Designing a nanobody against an archaeal ArnR1-like winged helix-turn-helix protein

The target is an ArnR1-like winged helix-turn-helix domain-containing protein from a Candidatus Bathyarchaeota archaeon, possibly just one domain of it.

Target sequence: MRCFEENAGRVKTLRKHKRCCLKIMADILSVLTTRKNVRKTHIMYGANLSYTLLNRYLDEALNANLIRQNHDGYYKITSKGISFLNTYDSYIKKKEQVKEKIMEMNNKKSELQHLLSPQDI

Starting nanobody, numbered sequentially along the chain: QVQLVETGGGLVQAGGSLRLSCAASGNSFNILYMGWYRQAPGKQRELVAAIALLGTTNYADSVQGRFTISRDNAKNAVYLQMNSLTPEDTAVYFCNAWVLHDDDDGSQGDYWGQGTQVTVSS

Here is the predicted structure of the unmutated complex.
Amino acid sequence: MRCFEENAGRVKTLRKHKRCCLKIMADILSVLTTRKNVRKTHIMYGANLSYTLLNRYLDEALNANLIRQNHDGYYKITSKGISFLNTYDSYIKKKEQVKEKIMEMNNKKSELQHLLSPQDI
Amino acid sequence: QVQLVETGGGLVQAGGSLRLSCAASGNSFNILYMGWYRQAPGKQRELVAAIALLGTTNYADSVQGRFTISRDNAKNAVYLQMNSLTPEDTAVYFCNAWVLHDDDDGSQGDYWGQGTQVTVSS
Repeated sequence: MRCFEENAGRVKTLRKHKRCCLKIMADILSVLTTRKNVRKTHIMYGANLSYTLLNRYLDEALNANLIRQNHDGYYKITSKGISFLNTYDSYIKKKEQVKEKIMEMNNKKSELQHLLSPQDI
Repeated sequence: QVQLVETGGGLVQAGGSLRLSCAASGNSFNILYMGWYRQAPGKQRELVAAIALLGTTNYADSVQGRFTISRDNAKNAVYLQMNSLTPEDTAVYFCNAWVLHDDDDGSQGDYWGQGTQVTVSS
């Protein structure tokens, strides 16, 4: 999987306007938990993807055994796919906790800078 | 293989509230989504609300804003908070769960509770 790289111990600021590949995969898998008898068009609209990008991610999901396609052509999530979704949800929750701590730290830094000011602005 | 048990139905005055609960039990399954359907006398069963594994919800237009579905994945349970009830909400409410079985073929099954009566008097 090559959709993102993260240096150990560094939190990157999110300056991209596009979803990362883990989010896209989670969105695809989530569609398979919301209704029966899911076809490509349901996934395309439910995950807000172009047809070209959808086909790439479906191929990756099939190869990773996150999904299966049954004999009638419907897509189904696997147990591994459910594990991916649960792990992604945990990852996002932890990521938001880190963001909250950074914001709290920056607020304290700003308060200290204000206290050093010779006059209030 | 999966058993659904509903609780919380009953009689309530118009404008009142009820909270329905449904718990799933069994071995070796994952719940893809859970929800509530209802059936009034002489009518077809209709979707009321459903909630997916990560919390995406779907509501019937007639209950939007009045009913709230929630889910506790650790307990394999779903809840329906029903506010501002009217006599037209009178029905048997059925819990539904769509599950992935943890077997070699990854089979999926659709399970139903026995239903709980909700009666709203004017």

All structures and changes in binding described here come from computation, and none has been measured.

1. Q: Binder Leu32 in CDR1 rests against target Thr33, Ile77 and Ile82. Binder Tyr33 grazes the target from Thr33 to Lys36, and binder Leu53 in CDR2 grazes Thr33, Ile82, Leu85 and Asn86. Can I order Leu32 to Val, Tyr33 to Gln and Leu53 to Trp together without worrying about losing binding? A: No, predicted binding drops. The mutant cannot be placed reliably on the target, so its contacts are unknown and no single substitution can be blamed. The starting design remains the running best.

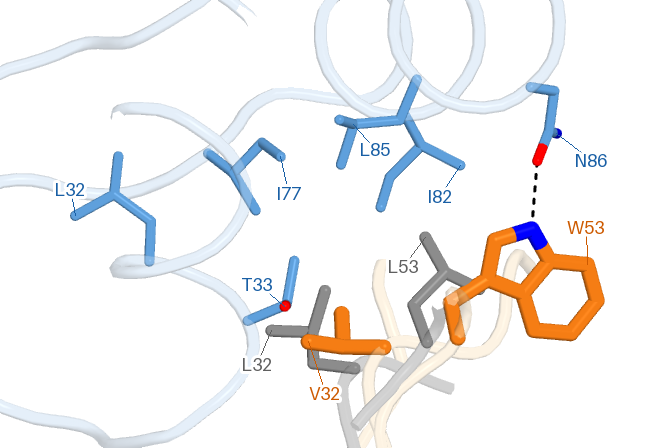
Binder Leu32 to Val and Leu53 to Trp near target Thr33, Ile77, Ile82, Leu85 and Asn86, with old side chains gray, new ones orange and target residues blue. Throughout, dashed lines are the polar contacts of just the one model drawn; the discussion ignores those that don't recur across predictions.

2. Q: Binder Tyr33 only skims target Thr33, Thr34, Arg35 and Lys36. If we introduce Tyr33 to Lys alone, should we expect the binder to improve? A: Yes, improvement is expected. The lysine forms a hydrogen bond to the backbone of target Thr34. Binder Leu53 gains packing on target Leu85 and binder Trp98 on target Thr33, while binder Leu32 leaves target Ile77. A slim, flexible side chain may fit this helix end better than a broad ring. Lys33 joins the running best.

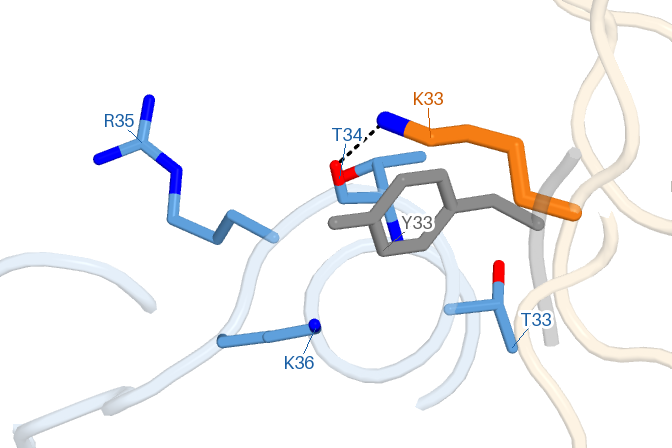
Binder Tyr33 to Lys beside target Thr33, Thr34, Arg35 and Lys36.

3. Q: In CDR1, binder Ile31 has no lasting target contact, and binder Leu32 lies against target Thr33 and Ile82. Does combining Ile31 to Pro with Leu32 to Pro make the association less stable? A: Yes, it is predicted to become far less stable. No dependable binding arrangement emerges. Proline restricts the backbone, so consecutive prolines may distort the loop, though their separate effects are unknown here. Neither is kept.

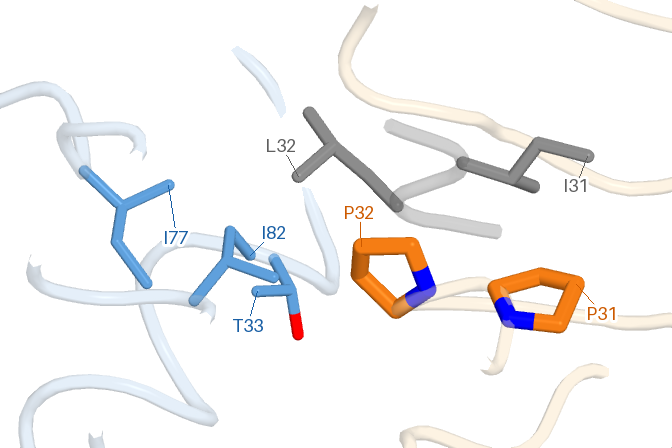
Binder Ile31 to Pro and Leu32 to Pro near target Thr33, Ile77 and Ile82.

4. Q: Binder Asn30 in CDR1 leans on target Ile82, and binder Leu53 on target Thr33 and Leu85. How does pairing Asn30 to Ser with Leu53 to Tyr change affinity for the target? A: It probably leaves affinity about unchanged. The serine only brushes Ile82, while the tyrosine spreads over target Thr33, Ile82, Leu85 and Asn86 and hydrogen-bonds to Asn86. Other contacts come and go: binder Leu54 loses target Asp89, for example, and binder Leu100 loses target Ile82. Gains and losses may cancel, and the running best stands.

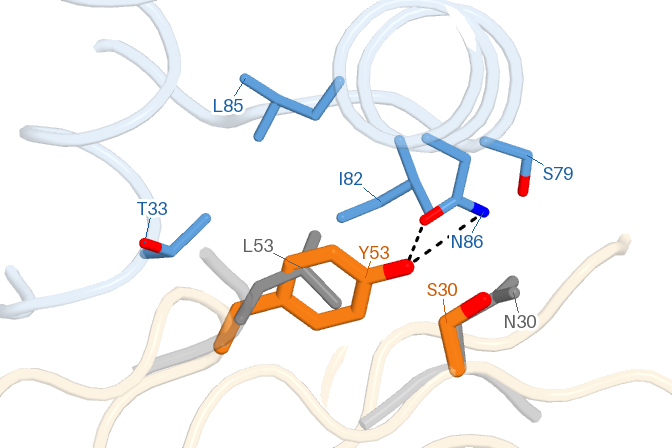
Binder Asn30 to Ser and Leu53 to Tyr with target Thr33, Ile82, Leu85 and Asn86.

5. Q: Binder Asp102 in CDR3 makes glancing contact with target Ser79. Does the Asp102 to Glu mutant still hold onto the target as well as before? A: Yes, about as well, according to the prediction. Glutamate keeps the charge and, despite its extra length, is just as marginal a neighbour of Ser79. The substitution is not carried forward.

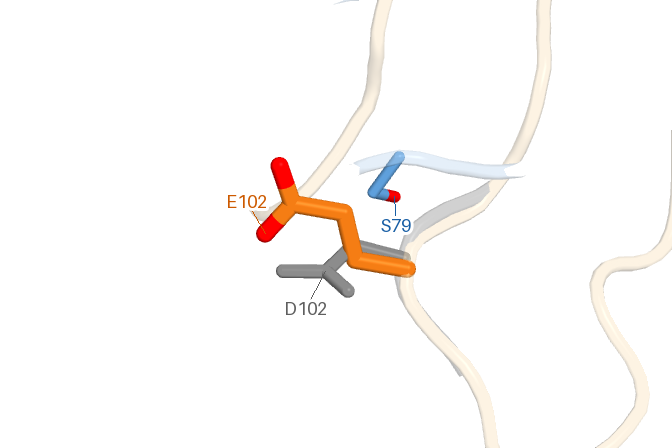
Binder Asp102 to Glu near target Ser79.

6. Q: Binder Leu53 sits against target Thr33 and Leu85. Can I order Leu53 to Tyr by itself without worrying about losing binding? A: Yes, predicted binding holds steady. The ring again covers target Thr33, Ile82, Leu85 and Asn86, with a hydrogen bond to Asn86, and binder Asp102 gains a hydrogen bond to target Ser79. The same losses at binder Leu54 and Leu100 recur, so they do not depend on Ser30. Tyrosine seems to trade contacts without a net gain, and the running best keeps Leu53.

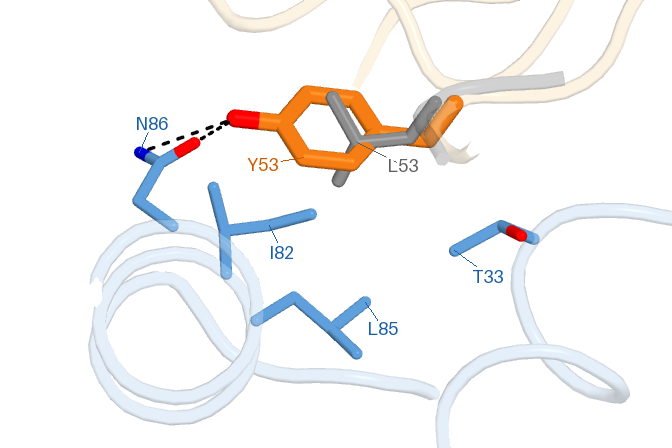
Binder Leu53 to Tyr against target Thr33, Ile82, Leu85 and Asn86.

7. Q: Binder Leu54 in CDR2 touches target Leu85 and Asp89, and binder Gly106 in CDR3 hydrogen-bonds through its backbone to target Arg68. If we introduce Leu54 to Arg and Gly106 to Asp, should we expect the binder to improve? A: Yes, a large improvement is expected. Arg54 still lies along Leu85 and now forms a salt bridge with Asp89. Asp106 forms a salt bridge with Arg68, packs against target Thr78 and hydrogen-bonds to both the backbone and side chain of target Ser79. Each new charge meets an opposite one, which plausibly explains the gain, although this mutant cannot divide the credit. Both enter the running best.

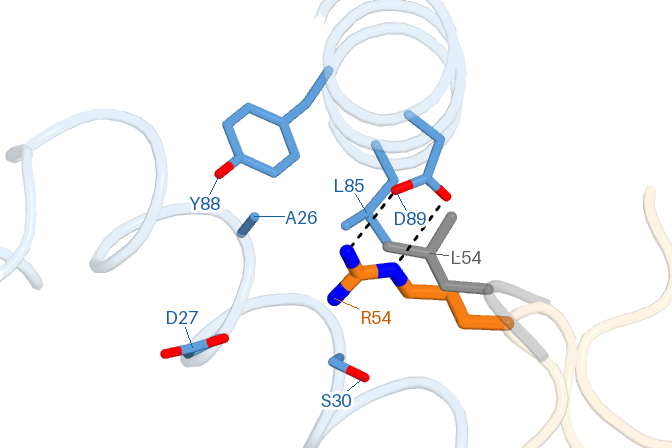
Binder Leu54 to Arg with target Ser30, Leu85, Tyr88 and Asp89.

8. Q: Binder Leu100 in CDR3 nestles against target Thr78 and Ile82. Does Leu100 to Ile make the association less stable? A: Yes, the modelled association is less stable. Isoleucine keeps Thr78 but exchanges Ile82 for target Ile77, and binder Asp102 loses its hydrogen bond to target Ser79. Branching closer to the backbone may seat this version of the loop less comfortably. Leu100 stays.

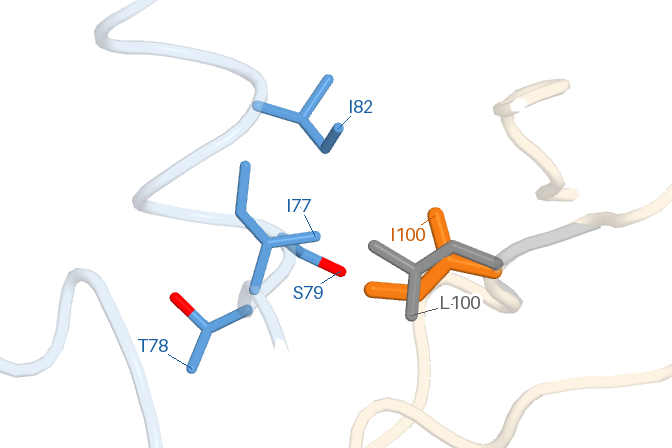
Binder Leu100 to Ile among target Ile77, Thr78, Ser79 and Ile82.

9. Q: Binder Leu32 contacts target Ile82, binder Lys33 lies against target Thr34 and hydrogen-bonds to its backbone, and binder Leu53 contacts target Thr33 and Ile82. How do Leu32 to Pro, Lys33 to Leu and Leu53 to Tyr together change affinity? A: They probably raise it. Pro32 rests on target Thr33, Leu33 on target Thr34 and Arg35, and Tyr53 on target Thr33, Ile82 and Asn86, with a hydrogen bond to Asn86. Binder Ala52 settles onto target Thr33 and Thr34, and binder Arg54 gains a hydrogen bond to target Ser30, while binder Trp98 withdraws from target residues 33 to 35. The loops may fit the helix end more snugly as a group. Tyr53 alone was neutral earlier and Pro32 fared badly beside Pro31, so context seems to matter. All three join the running best.

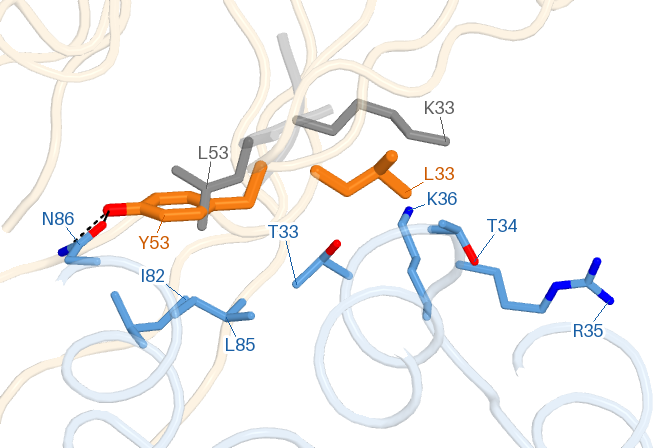
Binder Lys33 to Leu and Leu53 to Tyr with target Thr33, Thr34, Arg35, Ile82 and Asn86.

10. Q: Binder Trp98 in CDR3 lies against target Lys36. Does the Trp98 to Ile mutant still hold onto the target as well as before? A: Yes, it is predicted to hold about as well. Isoleucine keeps the contact, and binder Asn96 gains a hydrogen bond to the same lysine. A smaller nonpolar side chain appears sufficient here, but the running best retains Trp98.

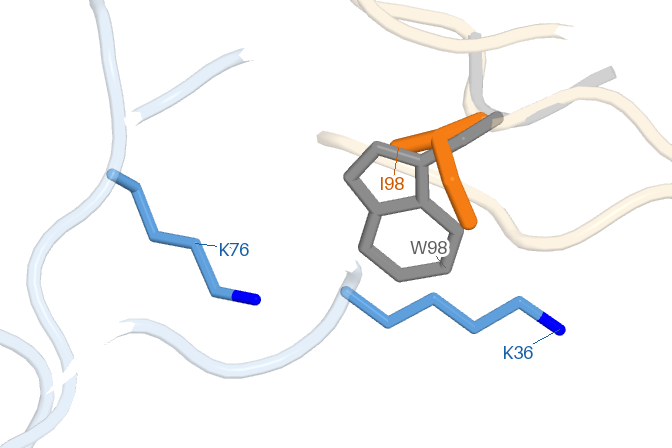
Binder Trp98 to Ile near target Lys36 and Lys76.

11. Q: Binder Leu100 now contacts target Ile77 and Thr78, and binder Asp105 in CDR3 scarcely reaches target Arg68. Can I order Leu100 to Ile with Asp105 to Gly without worrying about losing binding? A: Yes, computed binding stays about level. Ile100 keeps only Ile77, and Gly105 hydrogen-bonds to Arg68 through its backbone. Binder Gln108 loses its hydrogen bond to the Ile77 backbone. Glycine may offset a cost from isoleucine, or the changes made since mutant 8 may have removed that cost. Neither substitution is kept.

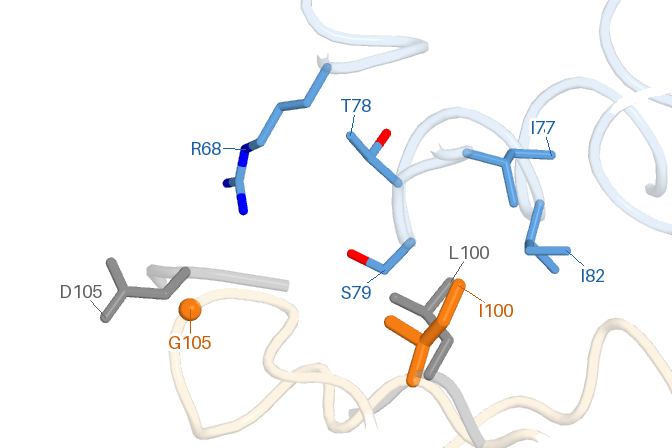
Binder Leu100 to Ile and Asp105 to Gly with target Arg68, Ile77 and Thr78.

12. Q: Binder Ser107 in CDR3 makes no persistent contact with the target. If we introduce Ser107 to Arg, should we expect the binder to improve? A: No, expect no meaningful change. The arginine finds no steady partner either. Neighbouring binder Asp106 loses its hold on target Thr78 and Ser79, while binder Asp105 picks up Thr78 and binder Leu33 and Asn96 reach target Lys36. These shifts may balance out, and Ser107 stays.

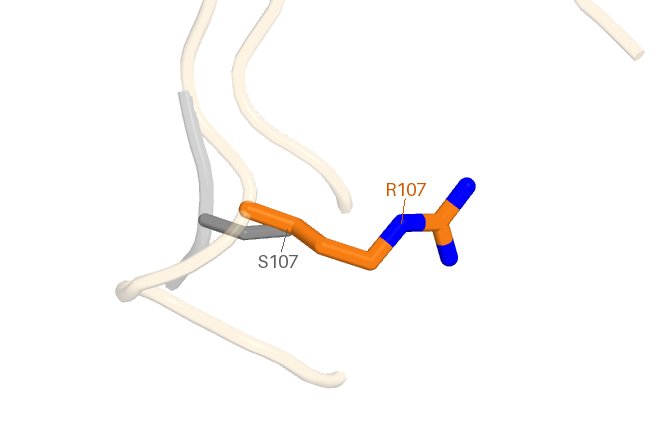
Binder Ser107 to Arg, with no target residue close enough to be drawn.

13. Q: Binder Thr56 in CDR2 has no regular contact with the target. Does Thr56 to Glu make the association less stable? A: No, predicted stability is about the same. Glutamate just brushes target Thr34 and forms no salt bridge, which suggests a peripheral position. The running best is unchanged.

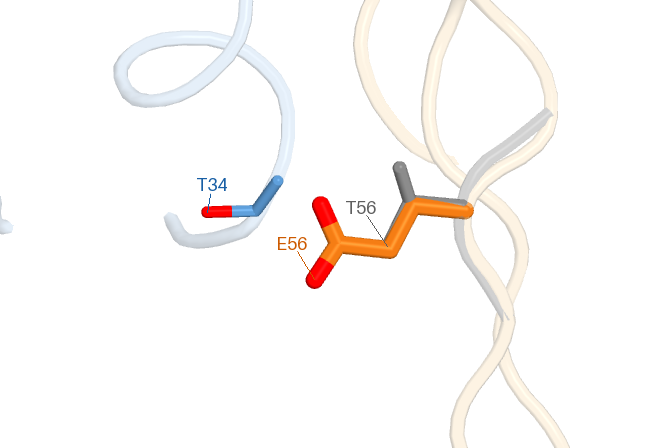
Binder Thr56 to Glu near target Thr34.

14. Q: Binder Tyr53 covers target Thr33, Ile82 and Asn86 and hydrogen-bonds to Asn86. How does Tyr53 to Arg change affinity? A: It probably lowers affinity sharply. The mutant has no trustworthy modelled position on the target. Both leucine and tyrosine are accommodated here, so the likely problem is placing a charge against a largely nonpolar patch. Tyr53 stays.

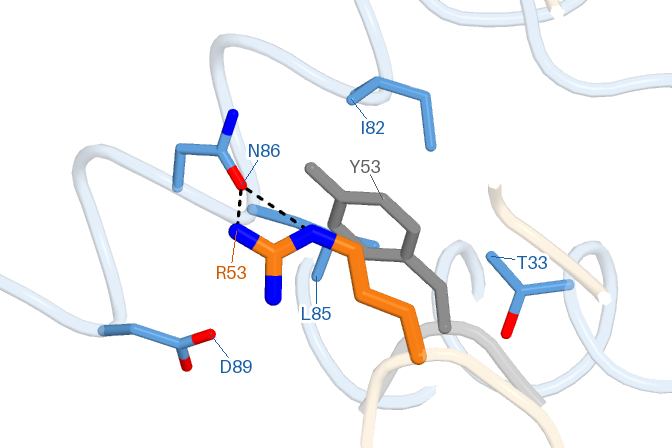
Binder Tyr53 to Arg with target Thr33, Ile82, Leu85, Asn86 and Asp89.

15. Q: Binder Arg54 hydrogen-bonds to target Ser30, lies along Leu85 and forms a salt bridge with Asp89. Binder Trp98 contacts target Lys36, and binder Leu100 contacts target Ile77 and Thr78. Does a mutant with Arg54 to Met, Trp98 to Phe and Leu100 to Val still hold on as well as before? A: No, it is predicted to hold less well. Met54 touches Leu85 and Asp89 but makes neither polar interaction. Phe98 keeps Lys36, Val100 keeps only Thr78, and binder Gln108 loses its hydrogen bond to the Ile77 backbone. The missing salt bridge is a plausible cause, but the substitutions are not separated here. None is kept.

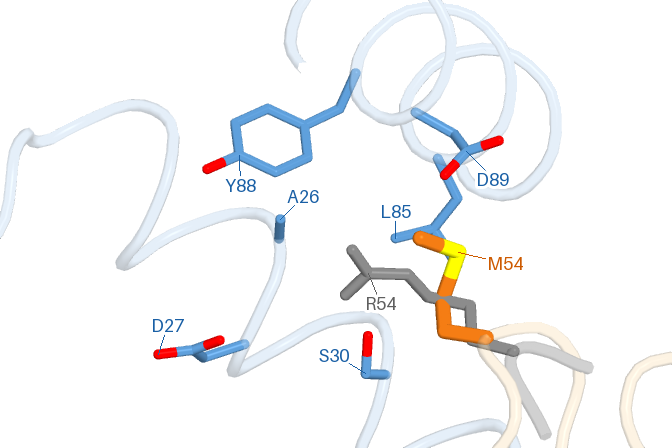
Binder Arg54 to Met with target Ser30, Leu85, Tyr88 and Asp89.

16. Q: Binder Arg54 engages target Ser30, Leu85 and Asp89. Can I order Arg54 to Leu alone without worrying about losing binding? A: No, predicted binding drops. Leucine contacts Leu85 and Asp89 but can form neither the salt bridge nor the hydrogen bond to Ser30, and binder Gln108 lets go of target Lys76 and Ile77. This isolates a benefit from arginine and suggests that nonpolar packing cannot replace its polar interactions. Arg54 stays.

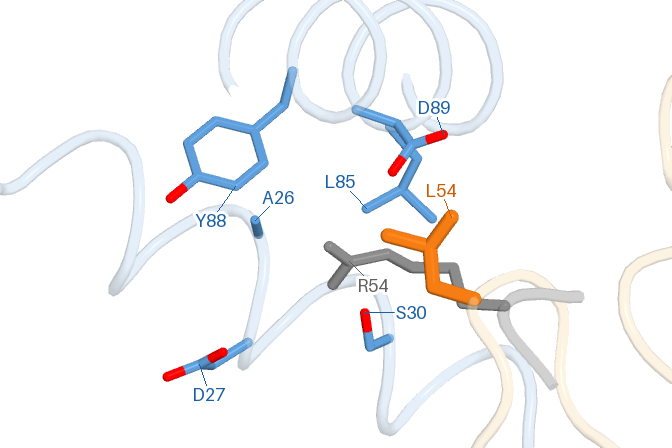
Binder Arg54 to Leu with target Ser30, Leu85, Tyr88 and Asp89.

The best design overall is mutant 9, which differs from the start by Leu32 to Pro, Tyr33 to Leu, Leu53 to Tyr, Leu54 to Arg and Gly106 to Asp. It is predicted to bind far better than the starting nanobody, and its interface is modelled with confidence.

Final sequence: QVQLVETGGGLVQAGGSLRLSCAASGNSFNIPLMGWYRQAPGKQRELVAAIAYRGTTNYADSVQGRFTISRDNAKNAVYLQMNSLTPEDTAVYFCNAWVLHDDDDDSQGDYWGQGTQVTVSS

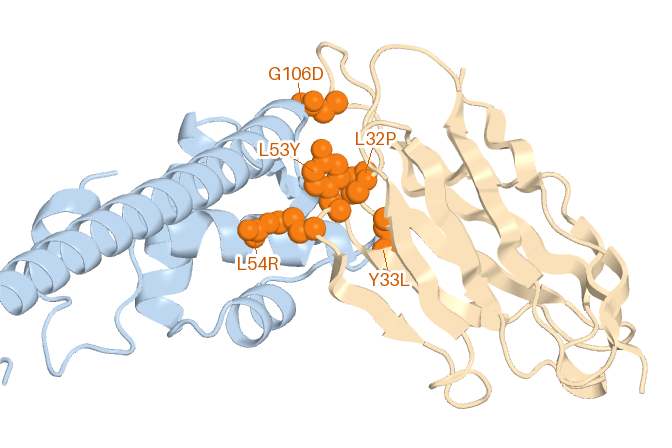
The whole final complex, with the target pale blue, the binder pale orange and the side chains that differ from the start as orange spheres.

The predictions favor a binder that covers the target's helical surface around Thr33, Thr34 and Ile82 with uncharged side chains. Binder Pro32, Leu33, Ala52 and Tyr53 do this as a group, with Asn30 also resting on Ile82 and the tyrosine hydrogen-bonding to target Asn86.

Around that patch, they favor complementary charges. Arginine at binder position 54, facing target Asp89 and Ser30, has the most direct support. Binder Asp106 pairs with target Arg68 and hydrogen-bonds to Ser79, though it was only introduced alongside Arg54. Binder Asp110 pairs with target Lys36 but was never varied. Leucine is the safest choice at binder position 100, against target Ile77 and Thr78, while position 98 accepts either tryptophan or isoleucine against Lys36. The substitutions tried at binder positions 56, 102 and 107 make little predicted difference.

The predictions argue against arginine at binder position 53, a nonpolar residue at 54, and prolines at both 31 and 32.